Side-chain substitutions in a minibinder against a Veillonella head decoration protein

The target is a head decoration protein from Veillonella, or possibly one domain of it.

Target sequence: MAIREVIQGVEYDGLLGGPEFPTLTKNVTVLSGTTLKRGTVVSKNSDGKYVAVTTVLGPAGIVADDVDASNGDTVGTIYISGRFNRENLIVPSEFKIADNEDKFEAANLYLTSIHA

Starting minibinder sequence: NPAAAARAIRRARRIYRRNAARYPGREKNVDKKFREVEGMSDKKLMATAYRVLGSLEKDLPLELLKIAMAQLGSMSPKEARAFIRRLRRALRQ

The predicted pose of the binder on its target:
Amino acid sequence: MAIREVIQGVEYDGLLGGPEFPTLTKNVTVLSGTTLKRGTVVSKNSDGKYVAVTTVLGPAGIVADDVDASNGDTVGTIYISGRFNRENLIVPSEFKIADNEDKFEAANLYLTSIHA
Amino acid sequence: NPAAAARAIRRARRIYRRNAARYPGREKNVDKKFREVEGMSDKKLMATAYRVLGSLEKDLPLELLKIAMAQLGSMSPKEARAFIRRLRRALRQ
């Protein structure tokens, strides 16, 4: 059954770069104290919980659905593989996607461009 | 584990001093940022610690930041606050 695009109806926001790659998700614990929007790049800490990406920890996934962890550790869904439009990724201002492209690919996160 | 945290702080200080010439004039910003973490509520402390340490890659050696982040993962907010405070003080020496 080839209805992934229908099942994934939120792809109209431009985050996903196309259906050519398997888009796999995983439920993970998002660390207390923040709210992460769909498209936020995340890193995995040494306790196995997820935070907004840092160059130190490297990318480990991309938030699939908004997660409100402001009041405590909260389970969220992240993409752990797929093709993603780099222009729609949300990262901290100090994080340079261009300097970390190889780390995304090493994590099965393949970046494309809307304008390419 | 208090002993592991103490070892991590000693390693971090050694790395910092070995690399001091590469980060001139960054001491005030590092101190300010660590105090921001120390002032957070317990609920926000851990996330703030990761955000702040991640923002310091132009101010501190990468190896130091890796050591600090590795230690944070096993800590409660109370332990992390104390760790950040001790690290800040050790780097000022």

All structures and effects on binding described here are computed predictions, not laboratory measurements.

1. The starting sequence is the first working design. K66G removes the side chain of a lysine in binder helix 4 that rests against target V56. Compared with the working design, this substitution produces much looser predicted binding. G66 hardly reaches V56, and binder L62 loses its packing against the same valine. Although lysine ends in a charge, its stem is hydrocarbon, and that stem probably helps cover V56. Glycine offers no such surface and may also weaken the helix. K66 stays.

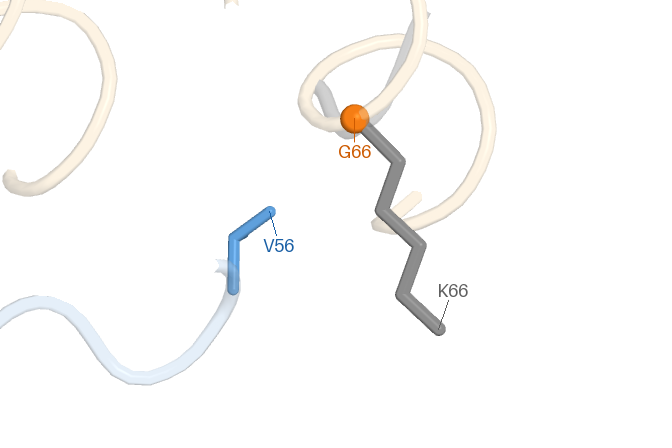
K66G beside target V56, with the old side chain in gray, the new one in orange and the target in blue. Each close-up shows one of several predicted models, with close polar atoms joined by dashes; the text goes by what most predictions agree on, which may be fewer bonds.

2. Two substitutions in binder helix 3, M46Q and E57M, replace a methionine that lies against target L31 and a glutamate that hydrogen-bonds to target T55. In simulations of the complex, the variant binds far less favorably than the working design. It has no reliable placement on the target, so its new contacts cannot be read. A polar amide may be a poor partner for leucine, and methionine is a poor substitute for a carboxylate in a hydrogen bond, but the two effects cannot be separated. Neither change is kept.

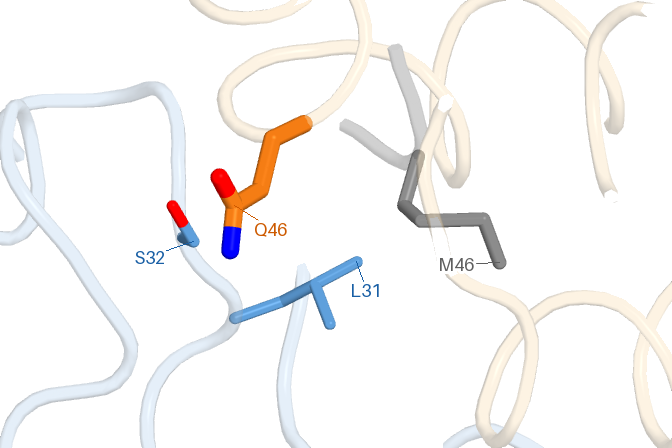
M46Q near target L31 and S32, with the variant overlaid on the earlier design's pose.

3. L62E and M69V both alter binder helix 4, where L62 touches target V56 and M69 spans target T54, V56 and L57. The expected effect is that binding gets much weaker. E62 makes no lasting contact, while V69 still meets V56 and L57 but no longer T54. Binder E57 gains some packing against target T55. Valine's shorter reach and poorer fit in a helix are plausible causes, although the paired change prevents a firm assignment. The working design is unchanged.

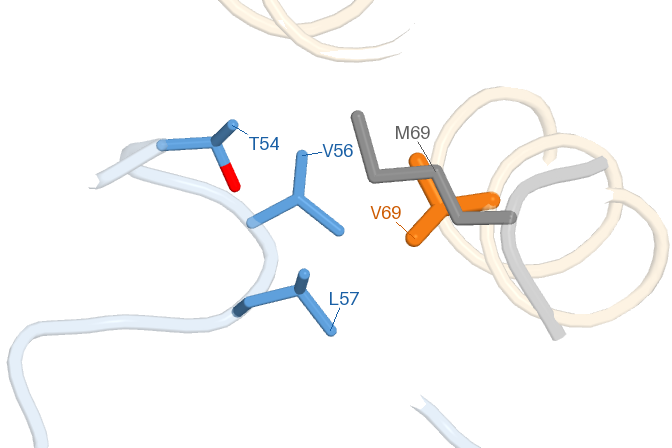
M69V with target T54, V56 and L57.

4. K66N puts asparagine in place of the binder lysine that leans on target V56. Predicted binding is far looser than for the working design, and the binder cannot be positioned with confidence. Asparagine is short and polar, and like glycine it is less suited to a helix than lysine. Together, the two results suggest that this position needs a long, helix-friendly side chain. The lysine is retained.

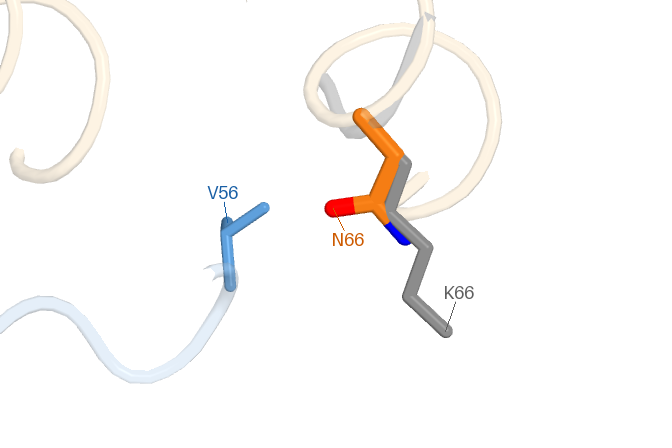
K66N near target V56, with the variant overlaid on the earlier design's pose.

5. Y50Q replaces a tyrosine in binder helix 3 that sits among target L31, N45, V51 and L57 and hydrogen-bonds to N45. In the modelled complex, this variant binds much less favorably than the working design. No dependable bound arrangement emerges. Glutamine can form hydrogen bonds, but it lacks the broad aromatic ring that probably fills this largely hydrophobic patch. Y50 stays.

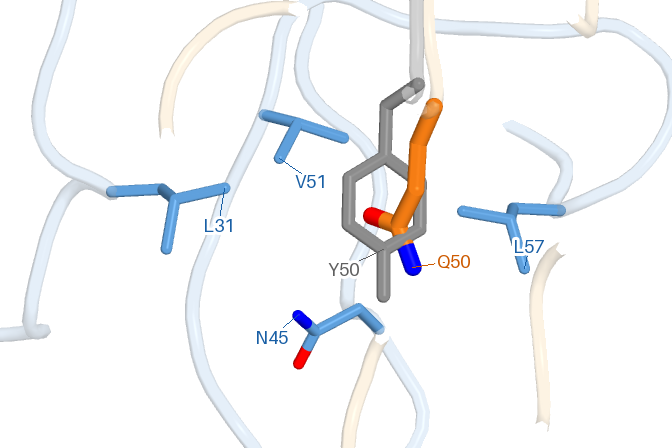
Y50Q among target L31, N45, V51 and L57, with the variant overlaid on the earlier design's pose.

6. R92K exchanges one positive side chain for another in binder helix 5, at a position with no consistent target contact. The prediction is that binding gets neither stronger nor weaker. K92 also stays clear of the target. Elsewhere, binder K43 loses its hydrogen bond to target N71, which suggests that this bond is not essential by itself. The substitution is not carried forward.

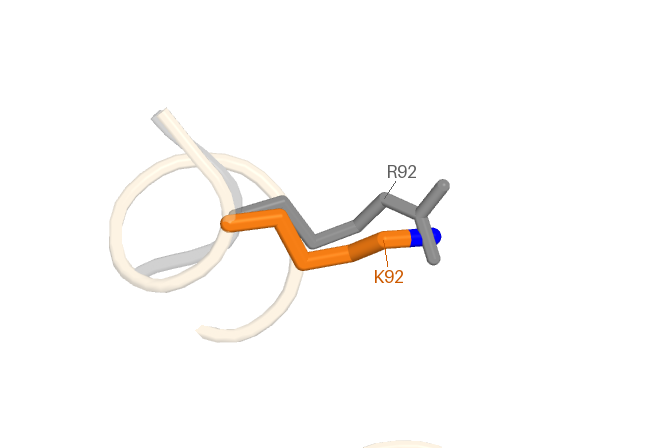
R92K, with no target residue near enough to be drawn.

7. P24K replaces a proline in a binder loop that makes no sustained contact with the target. Compared with the working design, it produces roughly equivalent predicted binding. The lysine finds no partner on the target either, so the added charge and backbone freedom probably lie too far from the interface to matter. The working design keeps P24.

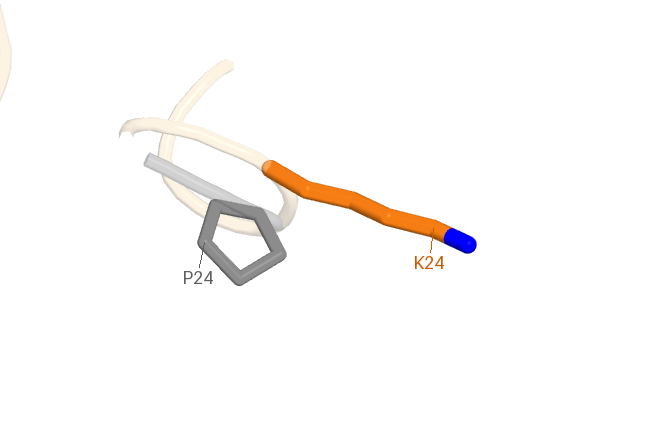
P24K, with no target residue close enough to appear.

8. L65A shortens a leucine in binder helix 4 that presses against target V56. In simulations, the variant binds far less favorably than the working design. A65 only grazes the valine. Because alanine is very comfortable in a helix, the likely cause is lost hydrophobic packing: a single methyl group cannot cover the surface that leucine does. L65 is retained.

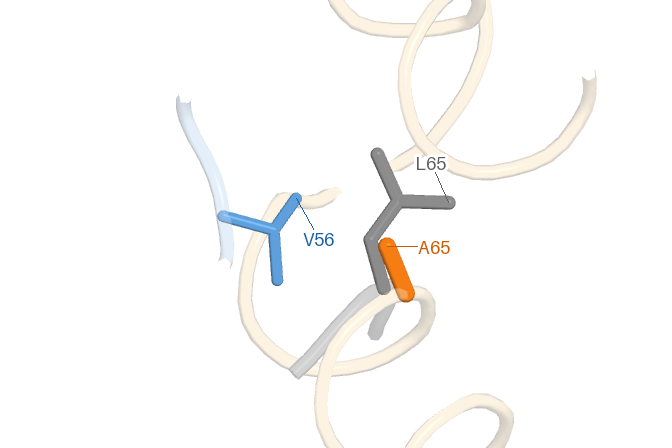
L65A beside target V56.

9. K44R changes a lysine in binder helix 3 that just brushes target G33. The expected effect is that binding stays about the same. R44 makes equally faint contact with G33. The charge is preserved, and at the rim of the interface arginine's larger head group apparently has nothing more to engage. The substitution is set aside.

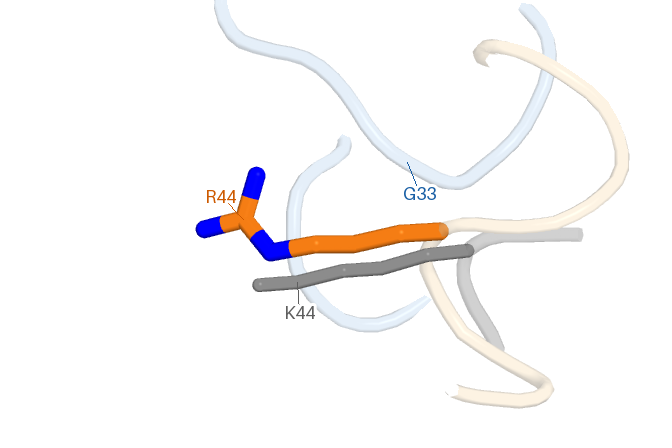
K44R beside target G33.

10. A70E puts glutamate at a position in binder helix 4 where alanine makes a backbone hydrogen bond with target S46. Compared with the working design, this produces tighter predicted binding. E70 keeps that bond, while binder L62 eases away from target V56. These contacts do not explain the gain. A longer side chain may simply suit this edge of the site. A70E enters the working design.

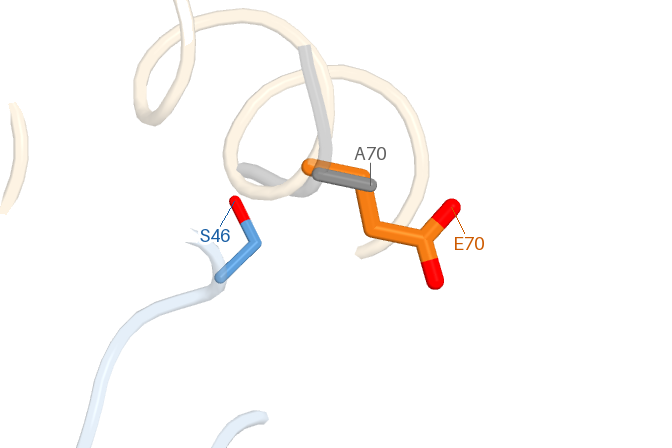
A70E beside target S46.

11. M46L swaps the binder methionine lying against target L31 for leucine. In the modelled complex, the variant binds more favorably than the working design. L46 meets the same target residue, so any difference in packing would be one of fit. Leucine is hydrophobic like methionine but less flexible, and it may settle against L31 with less loss of freedom. The working design now carries M46L and A70E.

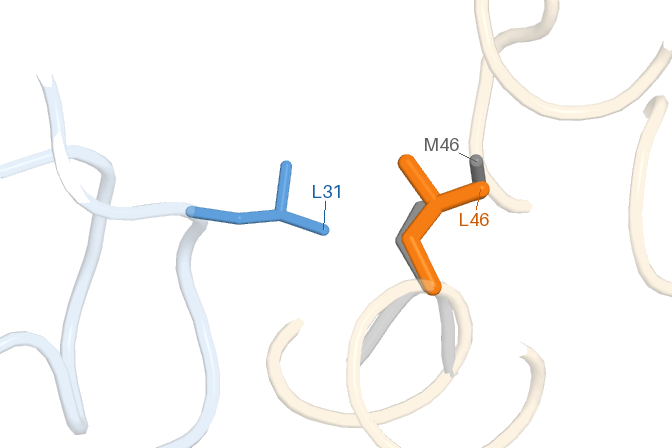
M46L beside target L31.

12. E57N replaces the binder glutamate that hydrogen-bonds to target T55 with a shorter, neutral amide. Binding is predicted to get neither stronger nor weaker. N57 loses the bond and only skims target T55 and E94, while binder L62 settles back against target V56. Either the hydrogen bond contributes little or the regained packing offsets its loss. E57 stays.

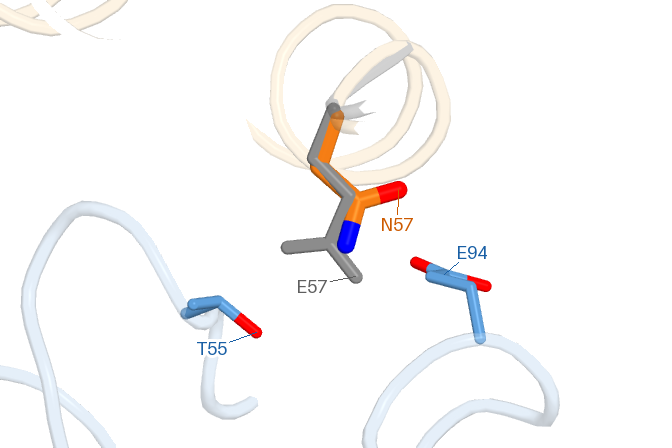
E57N with target T55 and E94.

13. L62E and S74G are made together. In the working design, L62 of helix 4 has only a glancing contact with target V56, and the binder's loop residue S74 has no regular partner on the target. The pair produces tighter predicted binding. E62 remains at the fringe of V56, G74 lightly touches target D47, and binder K43 gains a backbone-to-backbone hydrogen bond with target G33. A more flexible loop or the new charge might let the binder seat itself better, but neither can be credited alone. Since E62 is tolerated here, M69V becomes the likelier cause of the loss in trial 3, although the surrounding sequence differs. Both L62E and S74G join the working design.

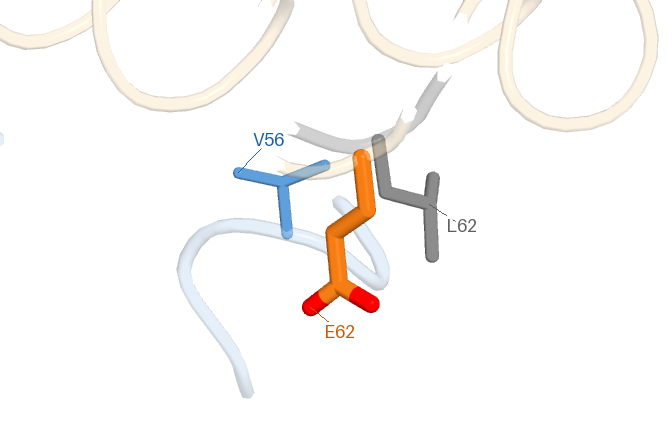
L62E beside target V56.

14. Y50S and L65R change the binder tyrosine that contacts target L31, N45, V51 and L57, and the binder leucine that covers target V56. In simulations, the variant binds far less favorably than the working design. Its position on the target is uncertain. Serine is probably too small to stand in for the ring, and arginine brings a charge to a nonpolar contact. Each position has already proved sensitive in a single substitution, so either change could be enough. Both are discarded.

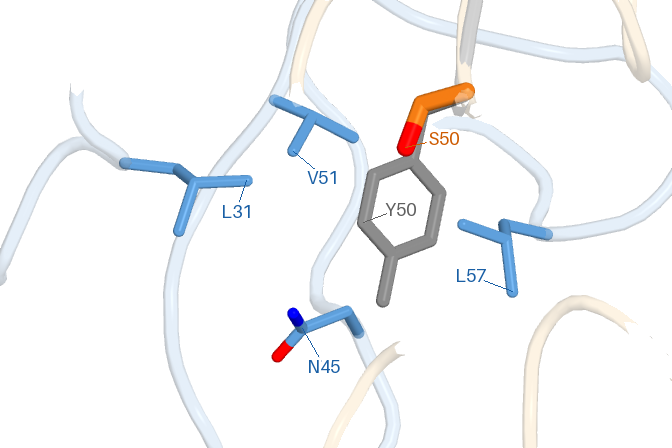
Y50S among target L31, N45, V51 and L57, with the variant overlaid on the earlier design's pose.

15. E62L and E70F replace two glutamates in binder helix 4 with hydrophobic residues. E62 scarcely reaches target V56, and E70 has the backbone hydrogen bond with target S46. The expected effect is that binding is essentially unchanged. L62 rests against V56 again, and F70 keeps the bond while adding packing against S46. Extra contact therefore need not improve a design. These positions may accept either kind of side chain, or the two changes may cancel. The glutamates stay.

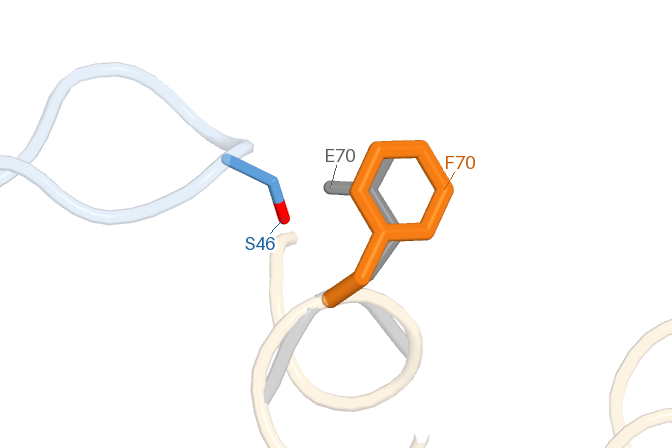
E70F beside target S46.

16. Y50Q and G54N lie one turn apart in binder helix 3. Y50 occupies the patch formed by target L31, N45, V51 and L57, and G54 makes slight contact with target T54. Compared with the working design, the pair produces much looser predicted binding, with no trustworthy placement of the binder. Y50Q alone has the same effect in trial 5, so loss of the ring is probably sufficient, and the effect of G54N remains unknown. Neither is kept.

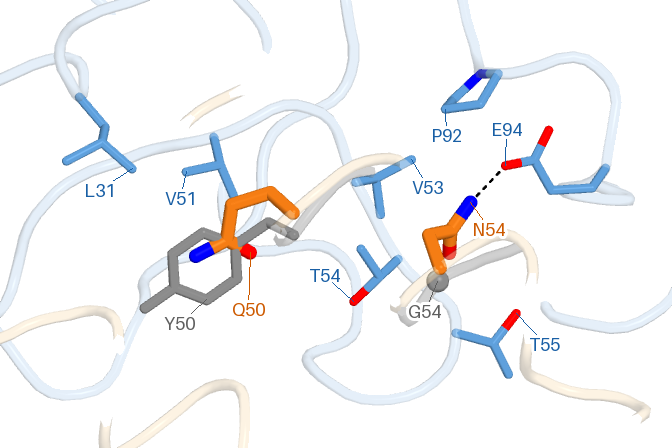
Y50Q and G54N with target L31, V51, V53, T54, T55, P92 and E94.

17. E57K reverses the charge of the binder residue that hydrogen-bonds to target T55, and E62A trims the binder glutamate at the edge of target V56. In the modelled complex, the variant binds less favorably than the working design. K57 lies against T55 without the hydrogen bond, A62 has no persistent contact, and the backbone bond between binder K43 and target G33 disappears. The lost bonds or the shift toward positive charge may be responsible, though trial 12 suggests that losing the T55 bond need not be costly. Neither substitution can be singled out, and both are dropped.

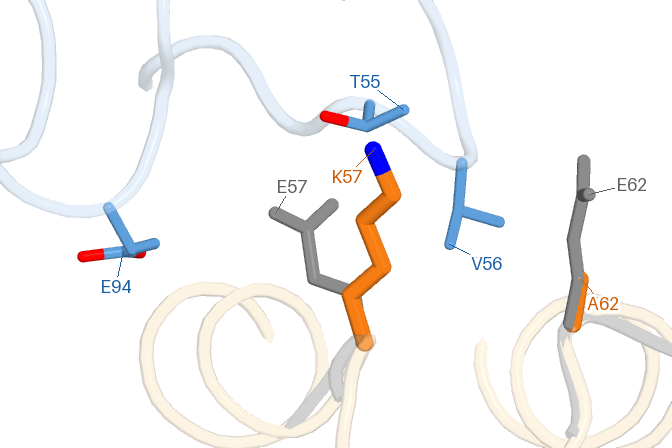
E57K and E62A with target T55, V56 and E94.

The best design overall is the working design from trial 13, which carries M46L, L62E, A70E and S74G. It is predicted to bind far better than the starting design, and its interface is modelled with confidence.

Final sequence: NPAAAARAIRRARRIYRRNAARYPGREKNVDKKFREVEGMSDKKLLATAYRVLGSLEKDLPEELLKIAMEQLGGMSPKEARAFIRRLRRALRQ

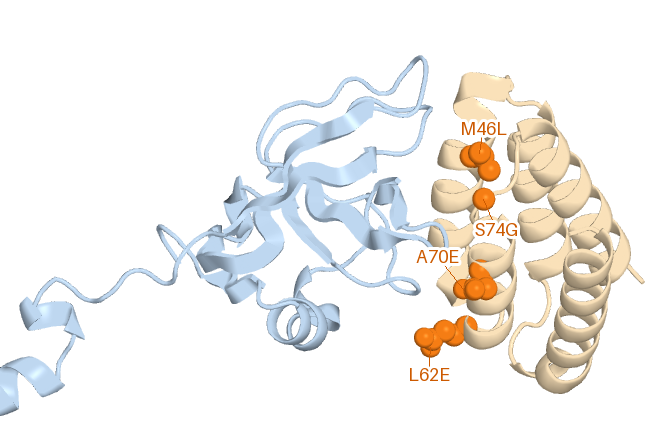
The whole final complex, with the target in pale blue, the binder in pale orange and the side chains that differ from the start as orange spheres.

The predictions favor a binder that covers two neighboring hydrophobic areas of this target. On binder helix 3, they favor tyrosine at position 50, whose ring meets target L31, V51 and L57 and which also hydrogen-bonds to target N45. Beside it, leucine is preferred to methionine at binder position 46, against target L31. On helix 4, they favor the long side chains of L65, K66 and M69 gathered around target V56, with M69 also reaching target T54 and L57.

Around this core, the favored design has hydrogen bonds from binder K43 to target S32, G33 and N71, from binder E57 to target T55, and from binder E70 to target S46. Binder A47 and S55 rest against target G33 and E94, respectively. The rim leaves more room for change: glutamate is preferred to alanine at binder position 70, E62 and G74 are favored as a pair, and position 57 accepts asparagine. The substitutions tried at binder positions 24, 44 and 92 make little difference.

The predictions argue against removing the binder's ring at position 50 or shortening its side chains at 65 and 66. With less certainty, because these were tried only in pairs, they also disfavor valine at 69, M46Q with E57M, and E57K with E62A.